# Fitting an antibody to the strands and loops of a DUF2188 protein

The surface this binder covers is a patch of β-strands and adjoining loops on a bacterial DUF2188 domain-containing protein. Small nonpolar side chains lie there among serines and charged residues.

Target sequence: MAQATKERVVYHVVPNSSGEKWVVSQERAEFRREFETKDEAVQFAKERARKEELGQVKVHKKDGNMEYESTYGDDPRRSPS

The binder is an antibody Fv, with starting sequence: VH: EVQLVQSGAEVKKPGASVKVSCKASGYTLNFLWAYWVRQAPGQGLEWIGEIFLVTGVTNFNEKFKSRATLTVDTSTSTAYLELSSLRSEDTAVYYCARSGGKIYWGQGTLVTVSS VL: DIQMTQSPSSLSASVGDRVTITCKASQNISKYLAWFQQKPGKAPKGLIRSASTLESGVPSRFSGSGSGTDFTLTISSLQPEDFATYYCQQQDVTPYTFGQGTKVEIK

Modelled complex:
Amino acid sequence: MAQATKERVVYHVVPNSSGEKWVVSQERAEFRREFETKDEAVQFAKERARKEELGQVKVHKKDGNMEYESTYGDDPRRSPS
Amino acid sequence: EVQLVQSGAEVKKPGASVKVSCKASGYTLNFLWAYWVRQAPGQGLEWIGEIFLVTGVTNFNEKFKSRATLTVDTSTSTAYLELSSLRSEDTAVYYCARSGGKIYWGQGTLVTVSS
Amino acid sequence: DIQMTQSPSSLSASVGDRVTITCKASQNISKYLAWFQQKPGKAPKGLIRSASTLESGVPSRFSGSGSGTDFTLTISSLQPEDFATYYCQQQDVTPYTFGQGTKVEIK
Repeated sequence: MAQATKERVVYHVVPNSSGEKWVVSQERAEFRREFETKDEAVQFAKERARKEELGQVKVHKKDGNMEYESTYGDDPRRSPS
Repeated sequence: EVQLVQSGAEVKKPGASVKVSCKASGYTLNFLWAYWVRQAPGQGLEWIGEIFLVTGVTNFNEKFKSRATLTVDTSTSTAYLELSSLRSEDTAVYYCARSGGKIYWGQGTLVTVSS
Repeated sequence: DIQMTQSPSSLSASVGDRVTITCKASQNISKYLAWFQQKPGKAPKGLIRSASTLESGVPSRFSGSGSGTDFTLTISSLQPEDFATYYCQQQDVTPYTFGQGTKVEIK
């Protein structure tokens, strides 16, 4: 019997399908939420990821390619706000 | 150059299902969304639904939600629309579109539903 | 669902004419409106996004304006290749509904 292990909870910040808005979507979950701006989506995703024991945010460019990521839970000083 | 190539025309009887494929080729753009639009003969465009290619999360036009399934095979860069319980009013050209900074369209797939 | 109503349903015009097509949303959709061109037997082609932003490669004779509920597509000097059906689409709230289309015919 495999031991249940904590998986990293990963949020993506991506342009929506029209490219006009931004979506926060969680890997392996049904959660998603739409925002008018990238900054709002990023702020929301980081707030959620900081509350996770092992959280991560992957931020994408408008063209869909990865821009950067922020990882929480391995360095508690990383996300003071 | 990005190309979206859809599967060939289909003829189906009422009550059957159809599965239309949409393959991206020729370029490695990171498409994040695939969505589907249909157009009945002589009619306008109708949005069916969309899928986020990374997580598989979907949004549907409620009109199709009970009968439509969207899937993706990332290893082949292929998106699929399956529509079940077909009726004659489902006769249409089905288009896939993908978003990756610009919207790209497939060539369309004619699905004919007749007795 | 947001209903999108285009006017006119069809029009005839000569090469060189200024053509105006309108699109009205049943509720405020901010700037989230796109325009598409479709020629017979072809997939739609994006012309304008965000009400007024021209898509890459689209001739400058195409322009869009409006916000809220009322939007306009303008072709400043109609060309033979502009012979097509034009659709607006709201991109604010799913399902992303289309207008019924405007067929542009050359006299």

Binder residues are marked HC (heavy chain) or LC (light chain), and unmarked residues belong to the target. Numbering runs sequentially along each chain and follows no antibody scheme. All structures and binding effects here are computed estimates that experiments would have to confirm. Each trial modifies the working design, the best one found so far.

## The loop from P15 to E20

HC W33, in CDR-H1, hydrogen-bonds to the backbone of P15 and lies against N16, S17 and V23. Does HC W33D strengthen binding to the target?

No, predicted binding gets far weaker, and the binder can no longer be placed reliably on the target. A small, charged aspartate probably cannot replace the broad indole ring, which both covers the loop and donates a hydrogen bond.

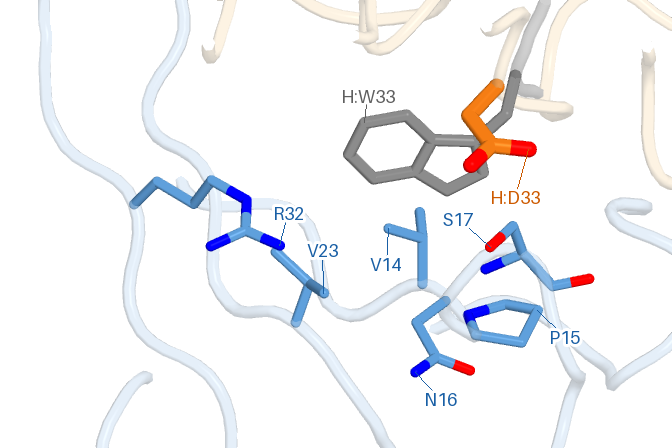
HC W33D beside P15, N16, S17 and V23, with the old side chain gray, the new one orange and target residues blue. The close-ups each come from a single predicted structure, whose polar contacts are dashed; the description keeps to bonds found in a majority of the models.

HC G101, in CDR-H3, grazes K62 and D63, while the framework residue LC R49 forms a salt bridge with E20. Can you tell whether HC G101S with LC R49K improves or worsens binding?

The pair is predicted to worsen it. The serine finds no lasting contact, the lysine only brushes E20, and contacts of HC L32 with V14 and HC V57 with R32 disappear. Losing the salt bridge is a plausible cause, though neither substitution is tested alone.

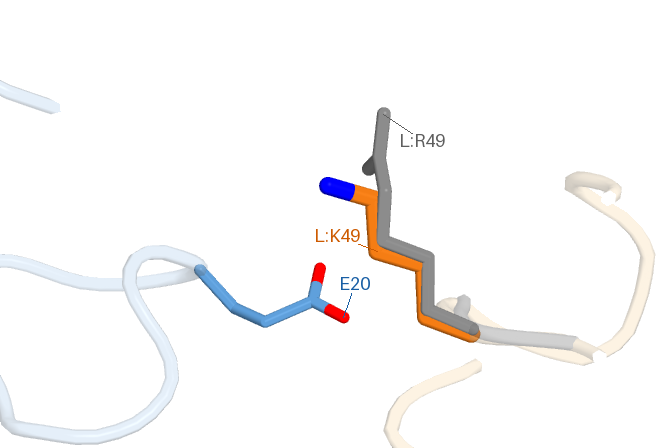
LC R49K near E20, with the old binder laid onto the new pose.

Consider HC S99H, which replaces a CDR-H3 serine that touches S17 and hydrogen-bonds to its backbone. Does it raise, lower or preserve binding?

It preserves predicted binding, so the starting sequence remains the working design. The histidine bonds to the backbone of S18 and rests against S18 and G19. Elsewhere HC L32 gains contact with H60, while HC T55 loses its hydrogen bond to S25. The gains and losses appear to cancel.

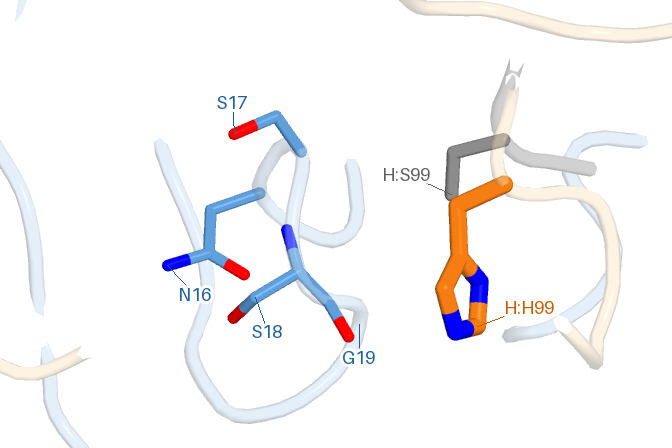
HC S99H alongside N16, S17, S18 and G19.

## Around V14, D63 and G64

HC L53, in CDR-H2, has no consistent contact with the target, and HC G101 sits at the fringe of K62 and D63. Assume HC L53R and HC G101A are introduced together. Is binding predicted to drop?

No, it is predicted to rise, and both substitutions enter the working design. The alanine settles against D63, while the arginine still has no stable partner on the target. HC T55 fits more closely against S25, and HC S99 loses its hydrogen bond to S17. The added methyl group may fill a small gap, but its effect cannot be separated from the arginine's.

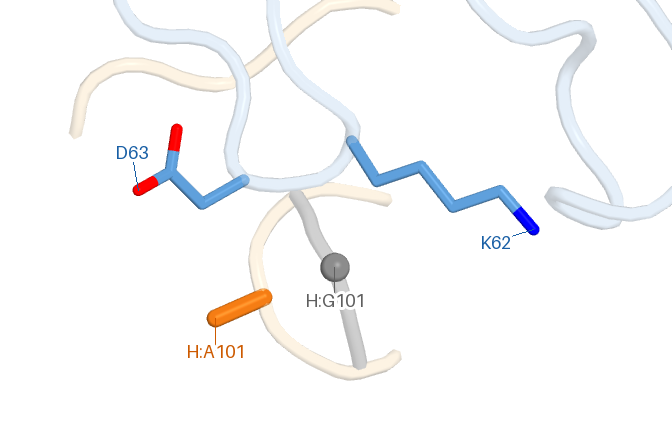
HC G101A next to K62 and D63.

In CDR-H1, HC L32 nestles against V14, P15 and G64, and HC Y35 just reaches S17. Does a variant with HC L32I and HC Y35W retain, exceed or fall short of the working design's binding?

It falls short in the prediction and is set aside. The isoleucine meets the same residues as the leucine, and the tryptophan lies against S17 and hydrogen-bonds to it, while HC N30 loses contact with G64. These contacts do not readily explain the decline.

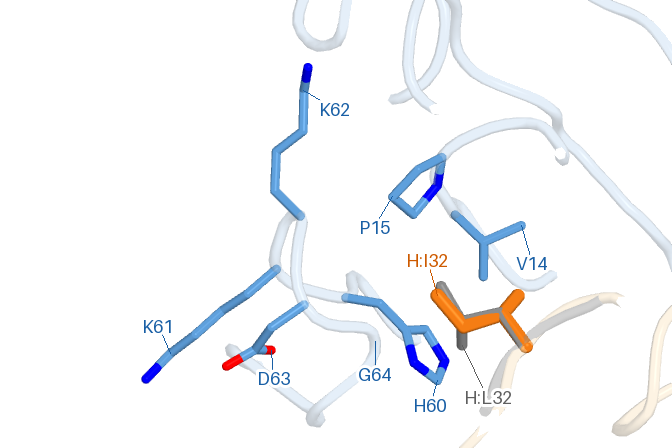
HC L32I among V14, P15 and the stretch from H60 to G64.

HC L32 therefore still covers V14, P15 and G64, while HC W33 bonds to P15 and covers N16, S17 and V23. Would swapping the working design for a variant with HC L32G and HC W33Y improve our hit?

No, it is a large predicted setback. The glycine makes a backbone-to-backbone hydrogen bond with D63, and the tyrosine keeps the P15 bond but misses V23. The binder shifts, taking HC F52 away from H12 and S25 and toward G64. Removing bulk from adjacent positions probably unseats CDR-H1, though the share of each substitution is unknown.

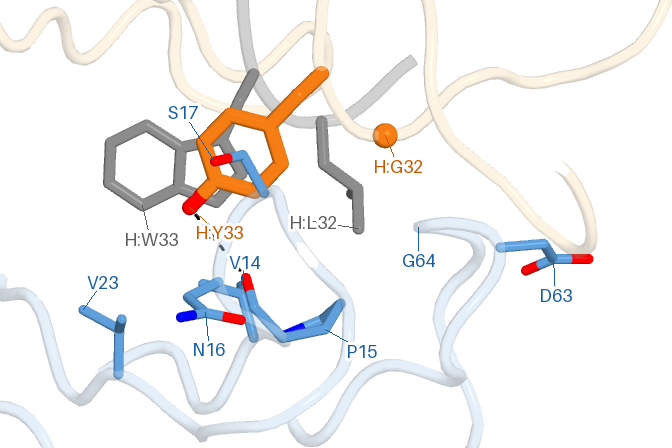
HC L32G and HC W33Y with V14, P15, N16, S17, V23, D63 and G64.

## Beside S17 and S18

HC Y35 has only a glancing contact with S17. Does HC Y35W on its own strengthen binding?

No, predicted binding stays about the same, and the tyrosine is kept. The tryptophan hydrogen-bonds to S17 and touches S17 and S18, and LC Y96 gains a bond to N16. Lost contacts of HC N30 with G64 and HC F52 with H12 may offset this. The result suggests that the earlier pair suffered from HC L32I, alone or in combination, perhaps because a β-branched side chain fits less comfortably.

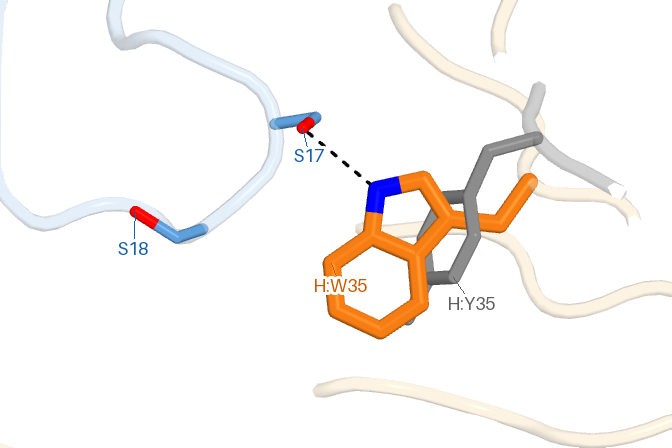
HC Y35W beside S17 and S18.

LC Y96, in CDR-L3, skims N16, S17 and E34. Can you tell whether LC Y96Q improves or worsens binding?

It worsens predicted binding and is not kept. The glutamine makes only faint contact with S17 and S18, and HC N30 gains contact with N65, which explains little. This position typically lies where the two antibody chains meet, so a polar side chain may support the binding site less well than a more hydrophobic one.

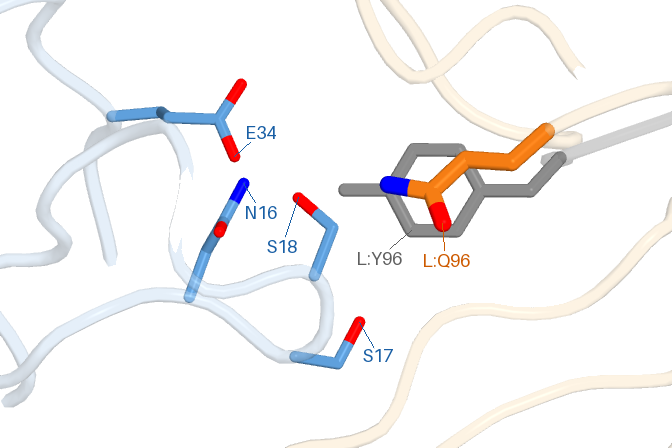
LC Y96Q near N16, S17, S18 and E34.

## The strands carrying V14, S25 and R32

Consider HC N59E, at a CDR-H2 position where asparagine hydrogen-bonds to R32. Does it raise, lower or preserve binding?

It raises predicted binding and joins the working design. The glutamate itself hardly reaches R32. However, HC W33 now lies against that arginine, and the HC E50 salt bridge to R32 and the HC S99 bond to S17, both seen at the start, reappear. The benefit may come less from the new charge than from freeing R32 to settle against other binder residues.

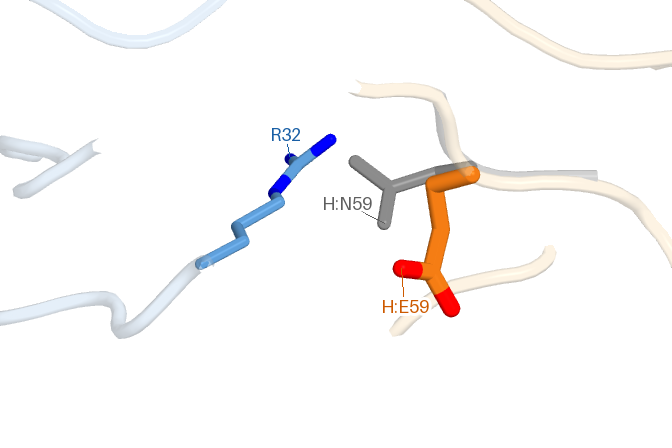
HC N59E next to R32.

HC F52, also in CDR-H2, spreads across H12, V14 and S25. Assume HC F52L is introduced. Is binding predicted to drop?

No, it is predicted to rise, and the leucine is carried forward. It retains only the contact with V14, so the gain does not come from touching more of the target. A smaller aliphatic side chain may suit the valine while letting the surrounding loop sit more easily on the strands.

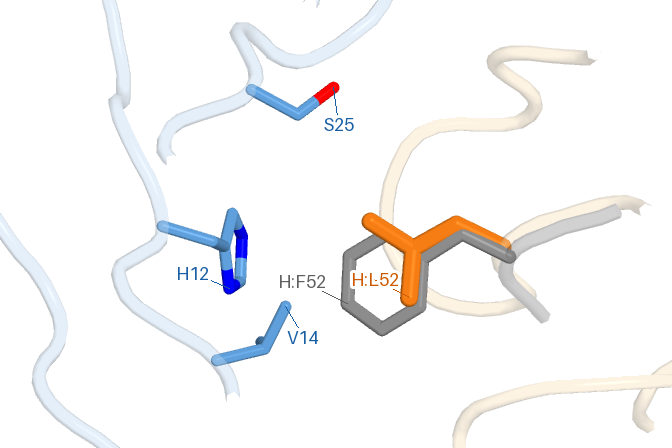
HC F52L with H12, V14 and S25.

In this working design, HC E59 rests against R32. Does the HC E59D variant retain, exceed or fall short of its binding?

It is predicted to retain it, and the glutamate stays. The shorter aspartate has the same charge but only grazes R32, suggesting that close contact from this position contributes little.

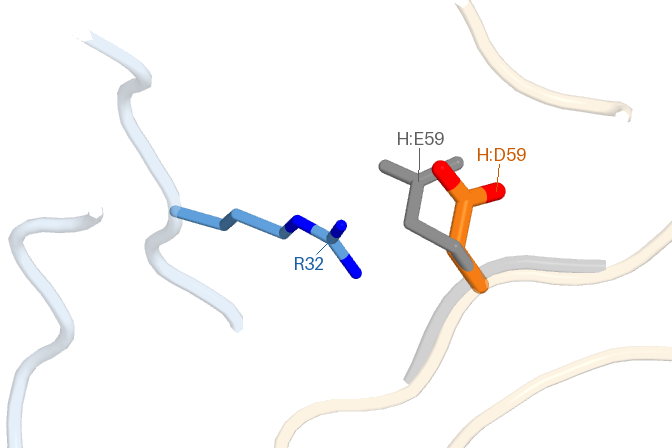
HC E59D beside R32.

LC Y96 now lies at the edge of N16, S17, R32 and E34. Would swapping the working design for the LC Y96L variant improve our hit?

No, it is computed to be a lateral change and is not adopted. The leucine keeps just a light touch on S17. Since leucine is tolerated where glutamine is not, hydrophobic character seems to matter more here than the ring or its hydroxyl.

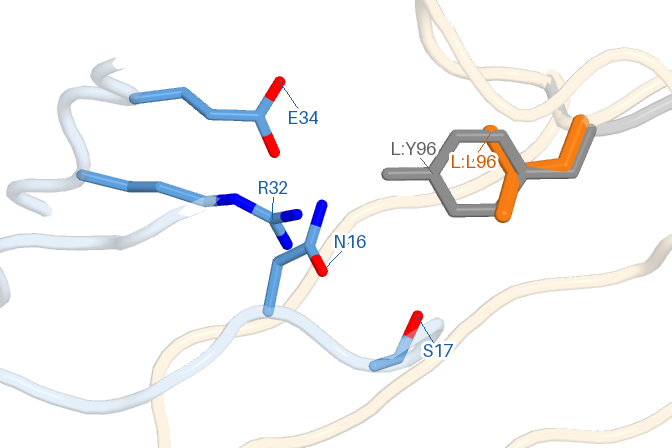
LC Y96L near N16, S17, R32 and E34.

HC L52 sits against V14. Does HC L52Y strengthen binding to the target?

No, predicted binding gets far weaker, and the leucine remains. The tyrosine touches S25 as well as V14, so the contacts alone do not explain the loss. Both aromatic residues tried here fare worse than leucine, which suggests limited room, and tyrosine may pay a further cost for burying its hydroxyl.

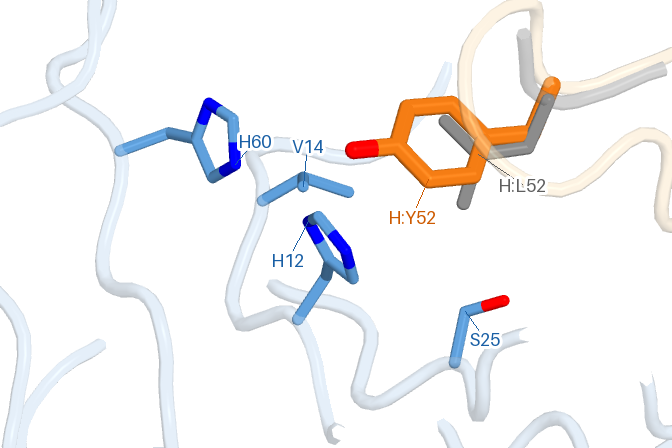
HC L52Y among H12, V14, S25 and H60.

## The light chain at E20

LC S50, in CDR-L2, hydrogen-bonds to E20. Can you tell whether LC S50T improves or worsens binding?

Neither; it looks neutral in the prediction, and the serine is kept. The threonine leans against E20 without the hydrogen bond. That bond may be worth little, as is common where water can supply a replacement.

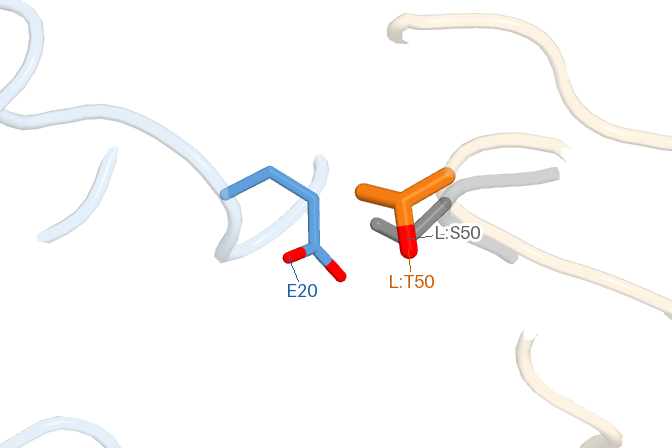
LC S50T next to E20.

Consider LC S50H, which puts a ring in place of the same serine and its hydroxyl bonded to E20. Does it raise, lower or preserve binding?

It preserves modelled binding, leaving the working design unchanged. The histidine also touches E20 without a hydrogen bond. The position appears tolerant of size, perhaps because neighbouring LC R49 is the main partner of E20.

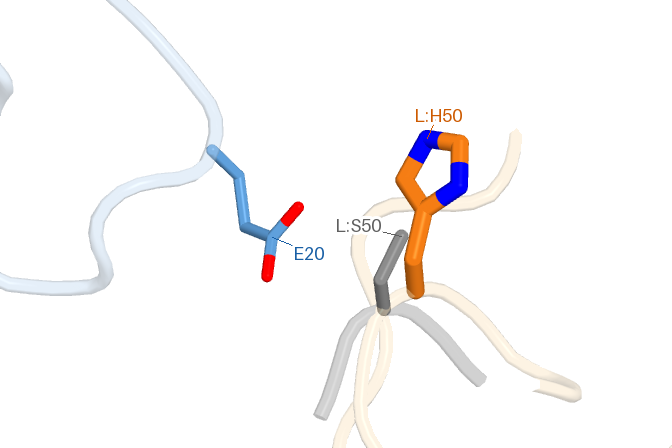
LC S50H next to E20.

## CDR-H2 along E30 to R32

HC V57 makes slight contact with S25, E30, F31 and R32. Assume HC V57I is introduced. Is binding predicted to drop?

No, it is predicted to stay level, and the valine is retained. The isoleucine fits against E30 and R32, but HC E59 loses its own contact with R32. One binder residue seems simply to take over from another.

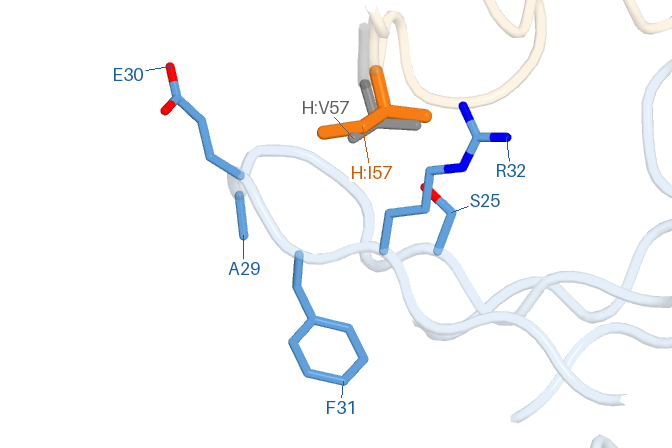
HC V57I near S25, E30, F31 and R32.

HC E59 thus still lies against R32. Does the HC E59V variant retain, exceed or fall short of the working design's binding?

It is expected to retain it, and is not carried forward. The valine also contacts R32, although HC W33 no longer does. With glutamate, aspartate and valine performing alike, negative charge appears unnecessary here. The earlier gain may owe more to replacing asparagine, though the contacts do not settle why.

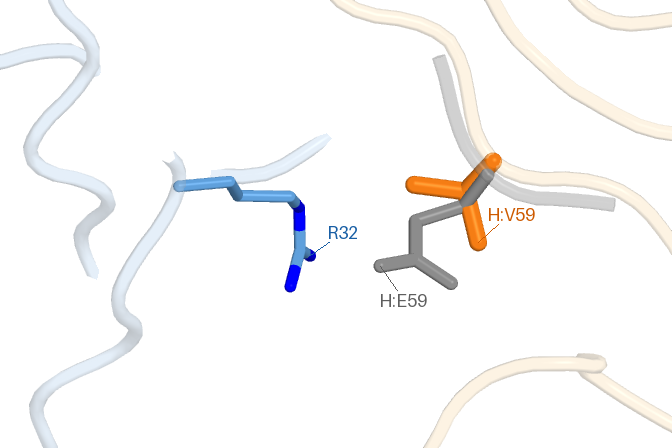
HC E59V beside R32.

## The whole interface

The best design overall carries HC F52L, HC L53R, HC N59E and HC G101A, with the light chain unchanged. It is predicted to bind far better than the starting design, and its interface is modelled with confidence.

Final sequence: VH: EVQLVQSGAEVKKPGASVKVSCKASGYTLNFLWAYWVRQAPGQGLEWIGEILRVTGVTEFNEKFKSRATLTVDTSTSTAYLELSSLRSEDTAVYYCARSGAKIYWGQGTLVTVSS VL: DIQMTQSPSSLSASVGDRVTITCKASQNISKYLAWFQQKPGKAPKGLIRSASTLESGVPSRFSGSGSGTDFTLTISSLQPEDFATYYCQQQDVTPYTFGQGTKVEIK

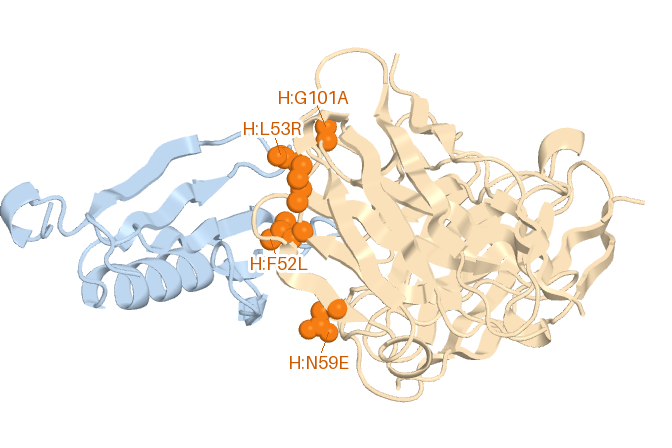
The final complex, with the target pale blue, the binder pale orange and side chains that differ from the start as orange spheres.

The predictions favor a hydrophobic centre in CDR-H1, with HC W33 covering N16, S17 and V23 while bonding to the P15 backbone, and HC L32 lying against V14, P15 and G64. Beside it, they favor leucine over either aromatic residue tried at HC 52. Alanine at HC 101, facing D63, and arginine at HC 53 are supported only as a pair.

Around that centre, the favored design matches the target's charges: HC E50 with R32, LC R49 with E20 and LC D92 with K21, although none is tested in isolation. LC 96 does best with tyrosine or leucine. There is latitude at HC 59, which accepts glutamate, aspartate or valine, and the single substitutions tried at HC 35, HC 57, HC 99 and LC 50 change little.

The predictions argue most strongly against aspartate at HC 33, shrinking HC 32 and HC 33 together, and tyrosine at HC 52. They also disfavor glutamine at LC 96, LC R49K paired with HC G101S, and probably isoleucine at HC 32. On this surface, a side chain that fits the available space appears to do more for predicted binding than one that merely adds contacts.